Scientist: An aspartate on a target loop, just ahead of a glycine and a proline, marks this site. The target is a TIGR01244 family phosphatase from Hyphomicrobiales, possibly one domain of it, and the binder is an antibody Fv.

Target: MTTGVDRGLPADMREIGESFAVSGQISLAHVRAIADAGFSVIICNRPDGEAPDQPGAAQIETEARRLGLAFHYIPVFHSGLTSENVEATRRAVSQADGPIFAYCRSGARSSNLHALTMS

Starting binder: VH: EVQLVESGGALVQPGRSLRLSCAASGFDLEDHRMHWVRQAPGKGLEWVSGIYGDNVFGGYADSVKGRFTISRDNAKNSLYLQVNSLRAEDTALYYCVKPHPRKPVPTSDKTNTSYWGQGTLVTVSS VL: DIVMTQFPLSLPVTPGEPASISCRSSQSPFVFNGKNFFDWYLQKPGQSPQLLIYLTSNRASGVPDRFSGSGSGTDFTLKISRVEAEDVGVYYCMQDIRGLTFGQGTRLEIK

Predicted starting complex, target first:
Amino acid sequence: MTTGVDRGLPADMREIGESFAVSGQISLAHVRAIADAGFSVIICNRPDGEAPDQPGAAQIETEARRLGLAFHYIPVFHSGLTSENVEATRRAVSQADGPIFAYCRSGARSSNLHALTMS
Amino acid sequence: EVQLVESGGALVQPGRSLRLSCAASGFDLEDHRMHWVRQAPGKGLEWVSGIYGDNVFGGYADSVKGRFTISRDNAKNSLYLQVNSLRAEDTALYYCVKPHPRKPVPTSDKTNTSYWGQGTLVTVSS
Amino acid sequence: DIVMTQFPLSLPVTPGEPASISCRSSQSPFVFNGKNFFDWYLQKPGQSPQLLIYLTSNRASGVPDRFSGSGSGTDFTLKISRVEAEDVGVYYCMQDIRGLTFGQGTRLEIK
């Protein structure tokens, strides 16, 4: 959704499914915009520690929960997607009461995991 | 069958407190956004507050901030609204609301759609 | 904060004729997958509100196909193709973002 930039959403956000969007790394300020846009869930697919300036998943989780969002940490390592990743994502999707926002470094791992979850 | 049944409304003097309850059946309340919405006699609908998971969702309407507290008890599958320091302007029928999910849902899914209770009446009068 | 303005506020209608209710949002609602989080409710006399339309144009379960919703940007419309006696009540538009924001209501009556 390219019109989201005016609302403070990540510039690289894109809709990849009926109720699912992905982006690269988000900041704490993005969490407020995600909540205000009407998302119900944030999924973090980026393992902690991939970059020195990366916000920790726990920091994002704390802000997400403060704003009433559900949060799932489902790290996808460079070794590849796992069946545990797929099962956790399926549970998150089935529980969601609205659109899901998933992120990793660029959004690619989040997008790939979504594709496998839909198969 | 989904049901929402509110209780705890009463006739009270200004400054008093009440605890409104909403008993939910037919679904797990903890899995859904839940709201309180009120309607003053002869007036429109006014959102009060919401909850999703363990957290207040959307905050509180300005007219009730600092006086009202939304909560839930998952073991009893119940939603609550603590209404303190009541004023005449709080006189209303208070509804417990399960909104429709913000996503498409098949019409055959009778559980995952909008439900409102019958309301519980709070009258604040001296 | 978002303000939802309905018009008309009072709508007398002859049975069998069409009706149209408009709702304007003070701010452009967020759009996801081509839809806004924008609902219409009917409150029949003496009853709790019941959902008619969600996500701008999706009919809720059990709602007759004479009801339709549309809109984009800040302007949204509920249409009833042929009003029936059972359609009497107050119609509310609503945005479902963080909290629930209602319009002031449109009273539909048979004249």

Colleague: That is Asp97, numbering sequentially along each chain. I label binder residues heavy-chain or light-chain; the rest are the target's. Every structure and change in binding here is computed, not measured in a lab. Each design is compared with the parent sequence, the best so far.

Scientist: Suppose we introduce heavy-chain p.Pro101Leu and p.Arg102Leu with light-chain p.Phe37Met. What happens to binding?

Colleague: Predicted binding drops sharply, and no reliable pose emerges. In the parent, heavy-chain Pro101 rests on Asp97, and light-chain Phe37 on Gly38 and Pro99. Heavy-chain Arg102 in CDR-H3 hydrogen-bonds to Gly38 and Ser40, and pairs backbones with Asp97. Leucine cannot make side-chain hydrogen bonds, though any of these mutations could be responsible.

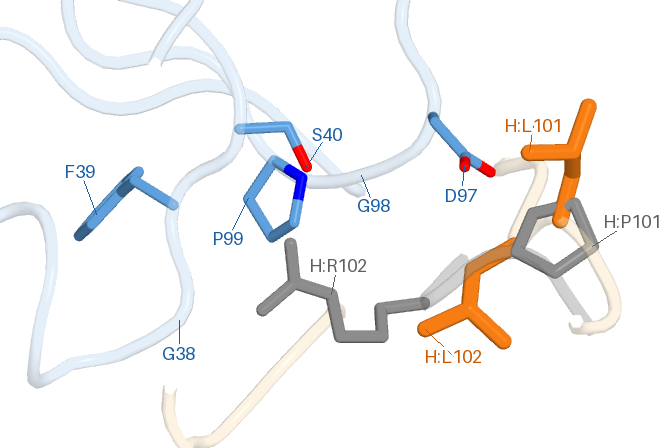
Heavy-chain p.Arg102Leu and p.Pro101Leu on the parent's pose near Gly38, Ser40 and Asp97, with old side chains gray, new ones orange and target residues blue. In every panel, a dashed line is a polar contact in that particular model; the description keeps to bonds found in a majority of the models.

Scientist: With heavy-chain p.His32Arg and light-chain p.Phe30Leu, is binding tightened or loosened?

Colleague: Loosened, by the look of the prediction. Heavy-chain residue 32, which only grazed Asp97, now hydrogen-bonds to the Gln95 backbone. But light-chain residue 30 trades Arg7, Leu9, Ala37 and Phe39 for Thr3, and its CDR-L1 neighbours lose their backbone bonds to Arg7. Those losses may outweigh the gain.

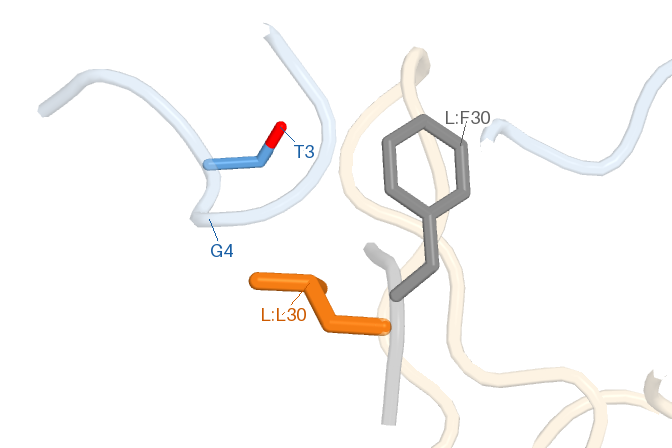
Light-chain p.Phe30Leu near Thr3 and Gly4, with the old binder overlaid on the new pose.

Scientist: What is the expected effect of heavy-chain p.Pro101Asn and p.Arg102Ser?

Colleague: They are expected to diminish binding greatly, leaving no dependable pose. Serine is probably too short to reach Gly38 and Ser40 as arginine does, and losing proline may loosen the loop over Asp97.

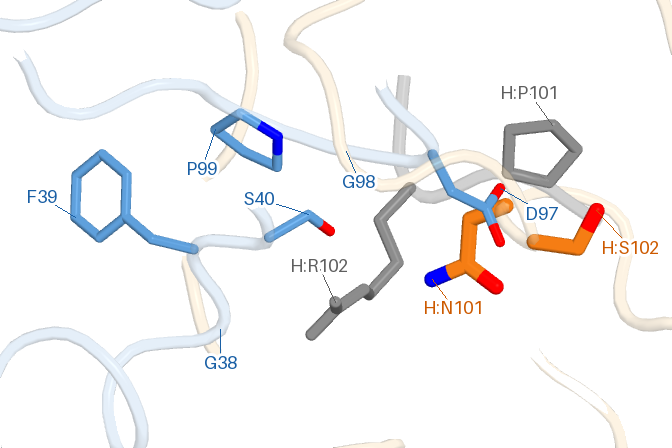
Heavy-chain p.Arg102Ser and p.Pro101Asn on the parent's pose near Gly38, Ser40 and Asp97.

Scientist: Is light-chain p.Phe30Val an improvement or a regression?

Colleague: A predicted regression. Valine only brushes Arg7, and the neighbouring backbone bonds to Arg7 disappear again. In this parent, the large ring seems to hold CDR-L1 against the Leu9, Ala37 and Phe39 patch.

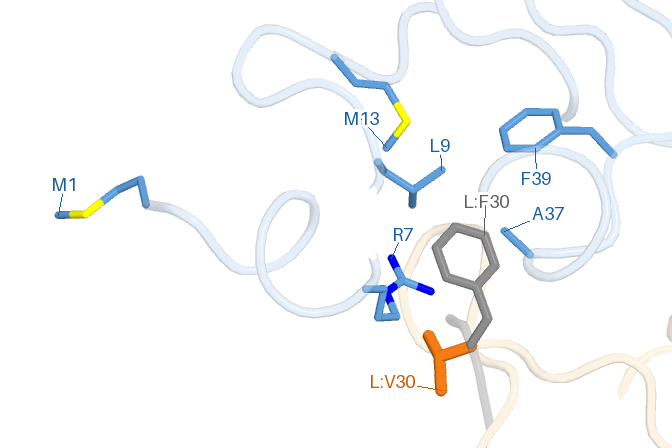
Light-chain p.Phe30Val near Arg7, Leu9, Ala37 and Phe39.

Scientist: Would heavy-chain p.Arg33Lys and p.Arg102Ser hurt how this binder sticks?

Colleague: Yes, they are predicted to hurt badly, with no trustworthy pose. Heavy-chain Arg33 in CDR-H1 forms a salt bridge and a backbone hydrogen bond with Asp97. Lysine keeps the charge but lacks arginine's broad bonding surface. The serine also appears in an earlier losing design, so lysine's share is unclear.

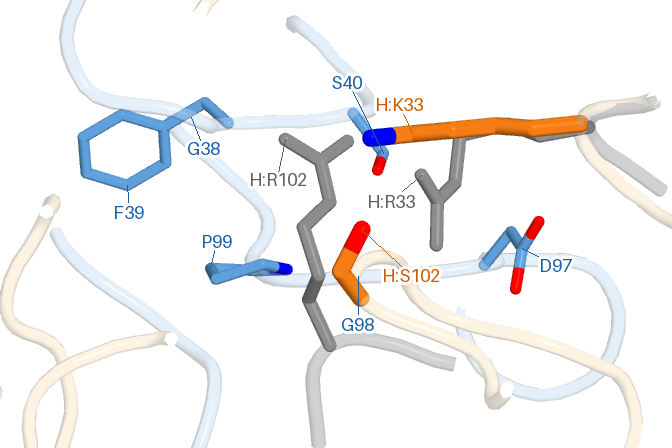
Heavy-chain p.Arg102Ser and p.Arg33Lys on the parent's pose near Ser40 and Asp97.

Scientist: I need something at least as good as the parent sequence. Does heavy-chain p.Tyr52Val with light-chain p.Pro29Val and p.Phe32Asp clear that bar?

Colleague: No, it is predicted to fall far short, and its placement is uncertain. In the parent, heavy-chain Tyr52 only skims the target, and light-chain Pro29 bonds to Arg7 through its backbone. Light-chain Phe32 lies against Phe20, Ala21, Phe39 and Pro99, beside Glu15. A negative charge plausibly suits neither that greasy pocket nor its acidic rim.

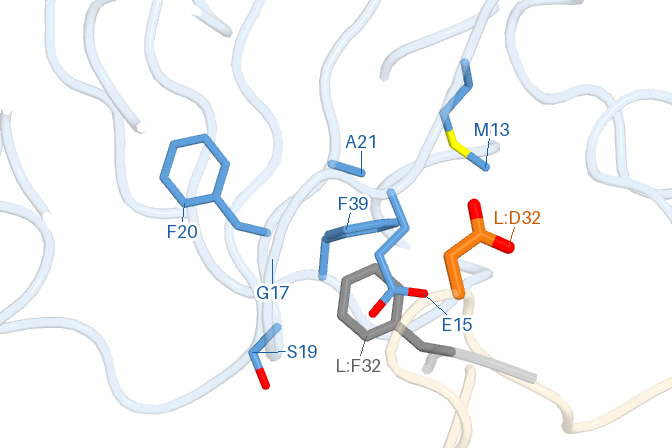
Light-chain p.Phe32Asp near Glu15, Phe20, Ala21 and Phe39.

Scientist: What happens if we introduce light-chain p.Asn33Phe?

Colleague: Predicted binding stays about the same, so the parent sequence stands. The backbone bond to Glu15 survives, and the ring spreads over Glu15 through Phe20 and onto Pro99. However, the hydrogen bond to Glu18 goes, and light-chain residues 29, 30 and 32 lose some contact. Gains and losses appear to cancel.

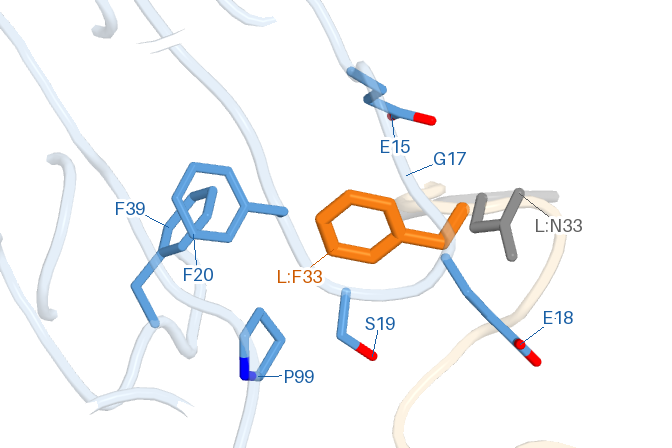
Light-chain p.Asn33Phe near Glu15, Glu18, Phe20 and Pro99.

Scientist: Do heavy-chain p.Arg102His and p.Val105Arg tighten or loosen binding?

Colleague: They tighten it in the model, and both enter the parent sequence. Histidine gives up the bonds to Gly38 and Ser40, but keeps the backbone pairing with Asp97 and settles on Pro99. Where valine made no lasting contact, heavy-chain Arg105 forms a salt bridge with Asp97. Heavy-chain Tyr52 and Asn55 also engage more. The added bridge is a plausible cause, though neither mutation appears alone.

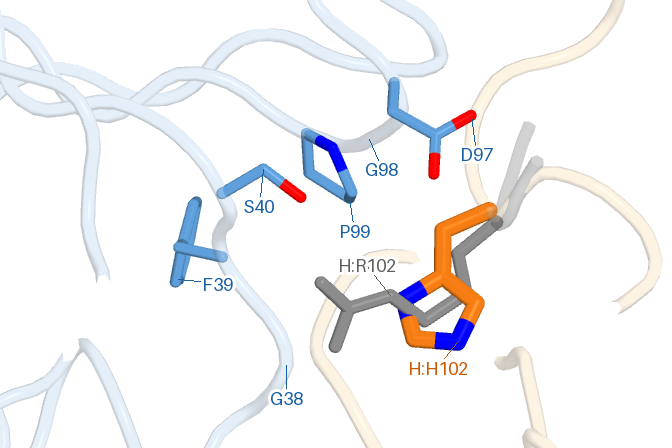
Heavy-chain p.Arg102His near Gly38, Ser40, Asp97 and Pro99.

Scientist: What should I expect from heavy-chain p.Asn55Glu and p.His102Val with light-chain p.Phe37Ser?

Colleague: Expect much weaker binding, with no convincing pose. In the parent, heavy-chain Asn55 in CDR-H2 touches Arg65 and Gly68 and hydrogen-bonds to the Leu69 backbone. Glutamate cannot donate such a bond, and the other mutations remove rings that cover Pro99. Either change in chemistry could matter.

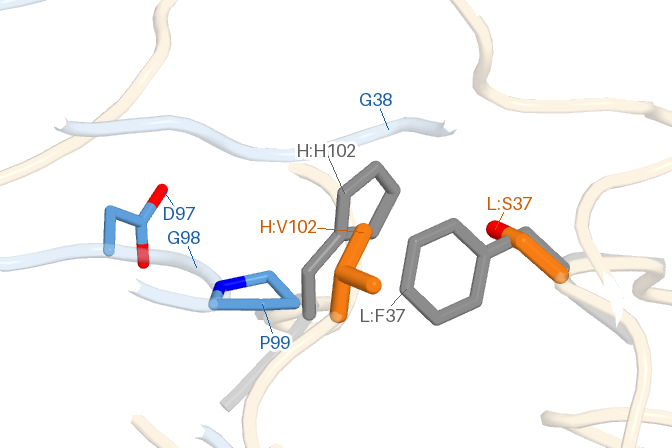
Heavy-chain p.His102Val and light-chain p.Phe37Ser near Gly38, Asp97 and Pro99.

Scientist: Is heavy-chain p.His102Tyr an improvement or a regression?

Colleague: A large predicted regression. The backbone pairing with Asp97 remains, but the Pro99 contact goes and the binder shifts, losing hydrogen bonds to Gln95 and Ala96. Perhaps this long, rigid ring cannot fit where compact histidine or flexible arginine can.

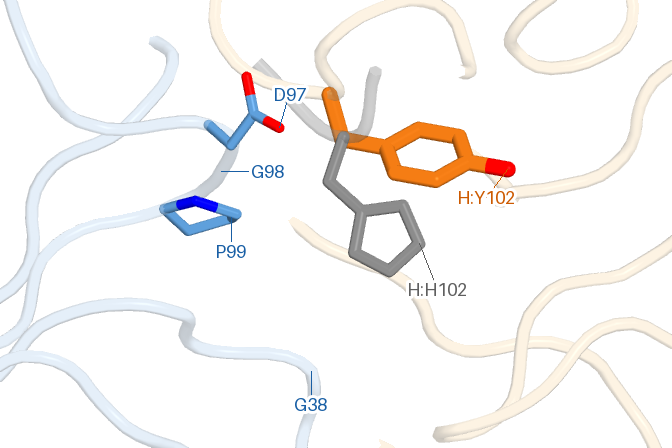
Heavy-chain p.His102Tyr near Asp97, Gly98 and Pro99.

Scientist: Would light-chain p.Arg98Gly hurt?

Colleague: Yes, it is predicted to hurt severely, leaving no credible pose. This CDR-L3 arginine lies against Ala35 and Leu67, forms a salt bridge with Asp36 and hydrogen-bonds to the Leu67 backbone. Glycine offers no side chain for any of that, so the arginine looks like an anchor, despite the like charge of Arg32 nearby.

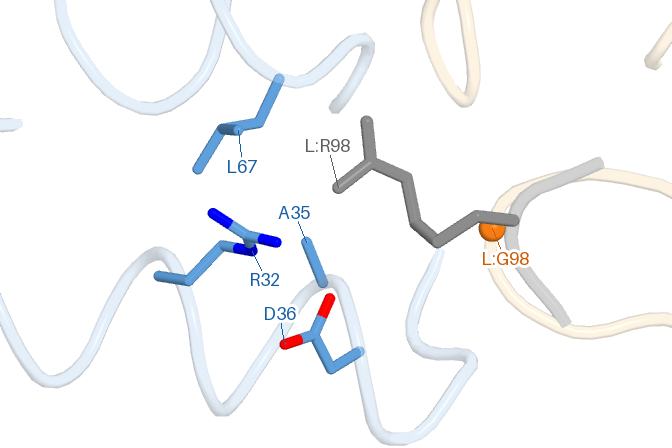
Light-chain p.Arg98Gly near Arg32, Ala35, Asp36 and Leu67.

Scientist: Does heavy-chain p.Arg33Gly with light-chain p.Ser28Asp and p.Phe32Ile at least match the parent sequence?

Colleague: No, the prediction falls far short and cannot place the binder firmly. Glycine removes a salt bridge to Asp97, and isoleucine leaves the Phe20 and Phe39 pocket without a ring. Light-chain Ser28 hardly meets the target in this parent, so the other mutations are likelier causes.

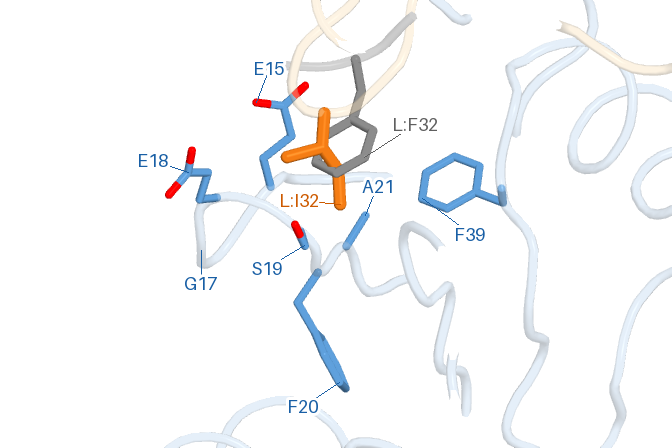
Light-chain p.Phe32Ile near Glu15, Phe20 and Phe39.

Scientist: Suppose we introduce heavy-chain p.Tyr52Gln and light-chain p.Val31Asp. What happens?

Colleague: Modelled binding decreases greatly. The tyrosine lies on Ser40 and Asp97 and bonds to the Gln95 and Asp97 backbones. Glutamine bonds to the Ser40 and Asp97 backbones, but the pose moves and heavy-chain Arg33 loses its salt bridge. The new aspartate, like the valine, makes only glancing contact. The ring may help hold the binder in register.

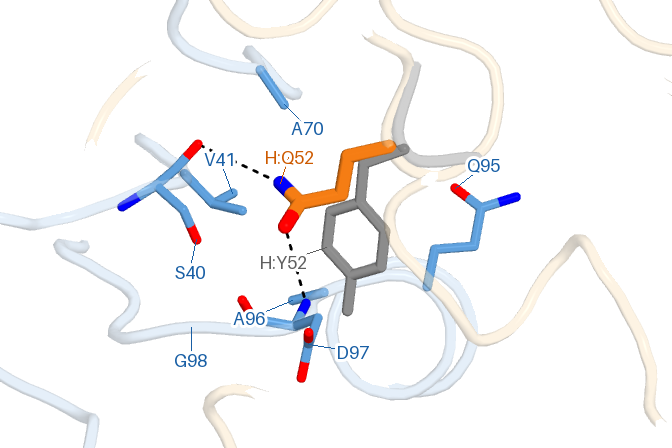
Heavy-chain p.Tyr52Gln near Ser40, Gln95 and Asp97, with the old binder overlaid on the new pose.

Scientist: With heavy-chain p.Asp31Gln and p.Pro104Gln plus light-chain p.Ile97Arg, is binding tightened or loosened?

Colleague: Much loosened, according to the prediction. Heavy-chain residue 31 still only skims the Gln95 loop, and heavy-chain residue 104 loses its packing on Glu18. Light-chain residue 97 swaps packing on Asp36 for a hydrogen bond to its backbone. These modest changes do not explain so large a drop.

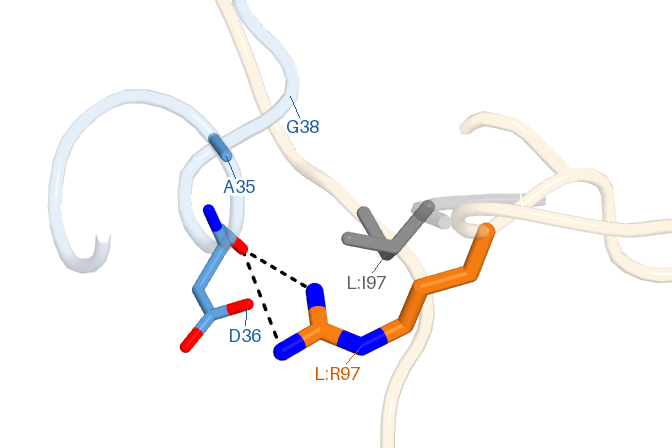
Light-chain p.Ile97Arg near Ala35, Asp36 and Gly38.

Scientist: What is the expected effect of heavy-chain p.Asp31Phe and p.Pro101Leu with light-chain p.Phe37Met?

Colleague: Binding is expected to diminish sharply, with no settled pose. Both heavy-chain positions barely reach the target in the parent, while light-chain Phe37 covers Gly38 and Pro99. The leucine and methionine also share an earlier losing design, which suggests that loop shape or that flat ring matters.

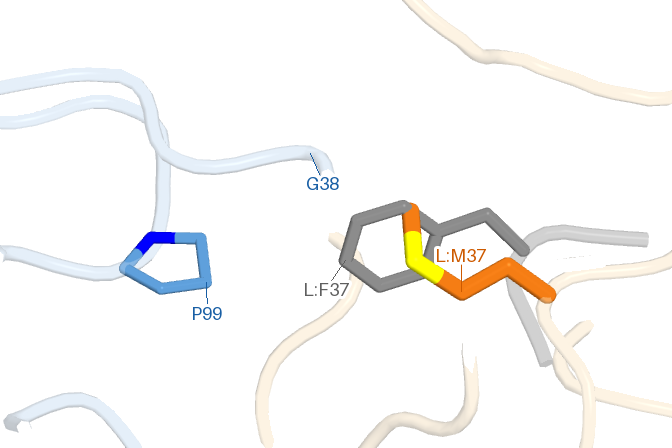
Light-chain p.Phe37Met on the parent's pose near Gly38 and Pro99.

Scientist: Is heavy-chain p.Asp31Tyr an improvement or a regression?

Colleague: A predicted improvement, and it joins the parent sequence. Aspartate only brushes Gln95 and Asp97, whereas tyrosine packs against Gln95, although hydrogen bonds to Gln95 and Ala96 are lost elsewhere. The added packing may help, as may removing a negative charge near Asp97. Glutamine and phenylalanine also remove that charge, but their companion mutations obscure any benefit.

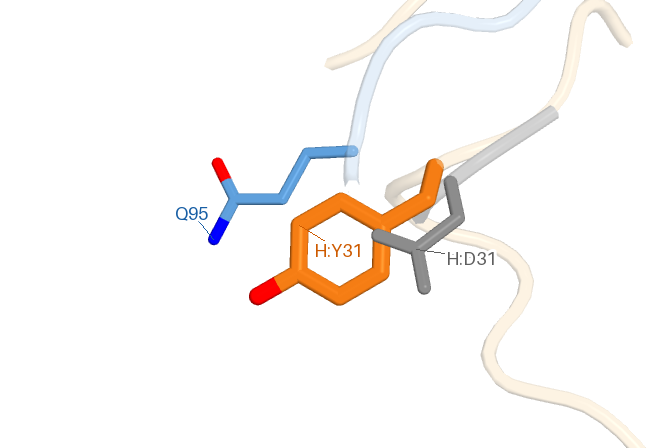
Heavy-chain p.Asp31Tyr beside Gln95.

Scientist: Would light-chain p.Phe30Leu, p.Phe32Ser and p.Asn33Phe hurt?

Colleague: No, they are predicted to help, and all are kept. Light-chain Phe33 takes over the pocket from light-chain residue 32, contacting Phe20, Ala21, Phe39 and Pro99. The new serine pairs backbones with Ala37 and touches Phe39, while light-chain Val31 settles on Ala37 and Gly38. The leucine makes no lasting contact, and the bonds to Arg7 go. Since p.Asn33Phe alone is neutral in an earlier parent, the ring may need its neighbours to make room.

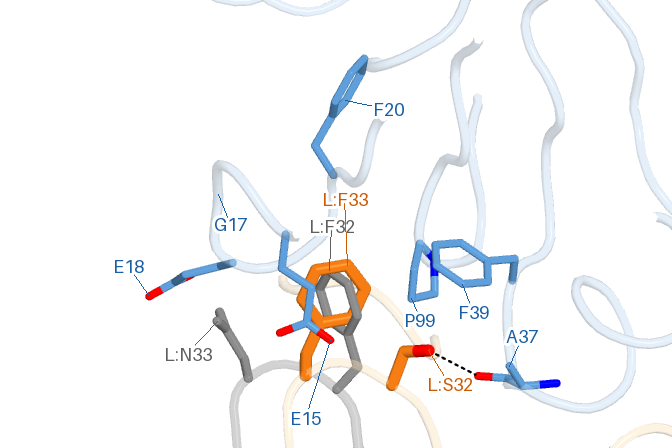
Light-chain p.Phe32Ser and p.Asn33Phe near Glu15, Phe20, Ala37, Phe39 and Pro99.

Scientist: Which design is best overall?

Colleague: That one, with a confidently modelled interface and far better predicted binding than the start. It carries heavy-chain p.Asp31Tyr, p.Arg102His and p.Val105Arg, and light-chain p.Phe30Leu, p.Phe32Ser and p.Asn33Phe.

Final binder: VH: EVQLVESGGALVQPGRSLRLSCAASGFDLEYHRMHWVRQAPGKGLEWVSGIYGDNVFGGYADSVKGRFTISRDNAKNSLYLQVNSLRAEDTALYYCVKPHPHKPRPTSDKTNTSYWGQGTLVTVSS VL: DIVMTQFPLSLPVTPGEPASISCRSSQSPLVSFGKNFFDWYLQKPGQSPQLLIYLTSNRASGVPDRFSGSGSGTDFTLKISRVEAEDVGVYYCMQDIRGLTFGQGTRLEIK

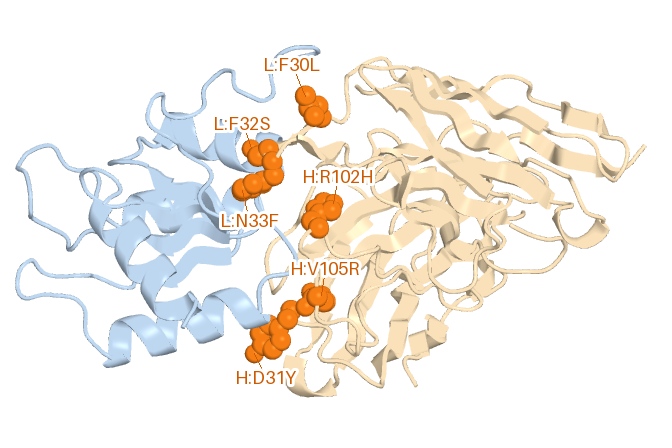
The final complex, with the target pale blue, the binder pale orange and side chains that differ from the start as orange spheres.

Scientist: So what does this target want from a binder?

Colleague: The predictions favor positive charge at its acidic residues: heavy-chain Arg33 and Arg105 on Asp97, and light-chain Arg98 on Asp36. They favor backbone pairing with Asp97 from heavy-chain His102 and Lys103, and tyrosines at heavy-chain 31 and 52 against Gln95 and Ser40. The Phe20, Phe39 and Pro99 pocket suits a phenylalanine, best supplied by light-chain 33 with a small residue before it, while light-chain Phe37 covers Gly38.

They argue against stripping light-chain Arg98, putting tyrosine at heavy-chain 102, or shrinking light-chain Phe30 without reworking its loop. Leaving the pocket without a ring, or replacing heavy-chain Arg33, Pro101 or light-chain Phe37, also looks risky, though that evidence comes only from combined mutations.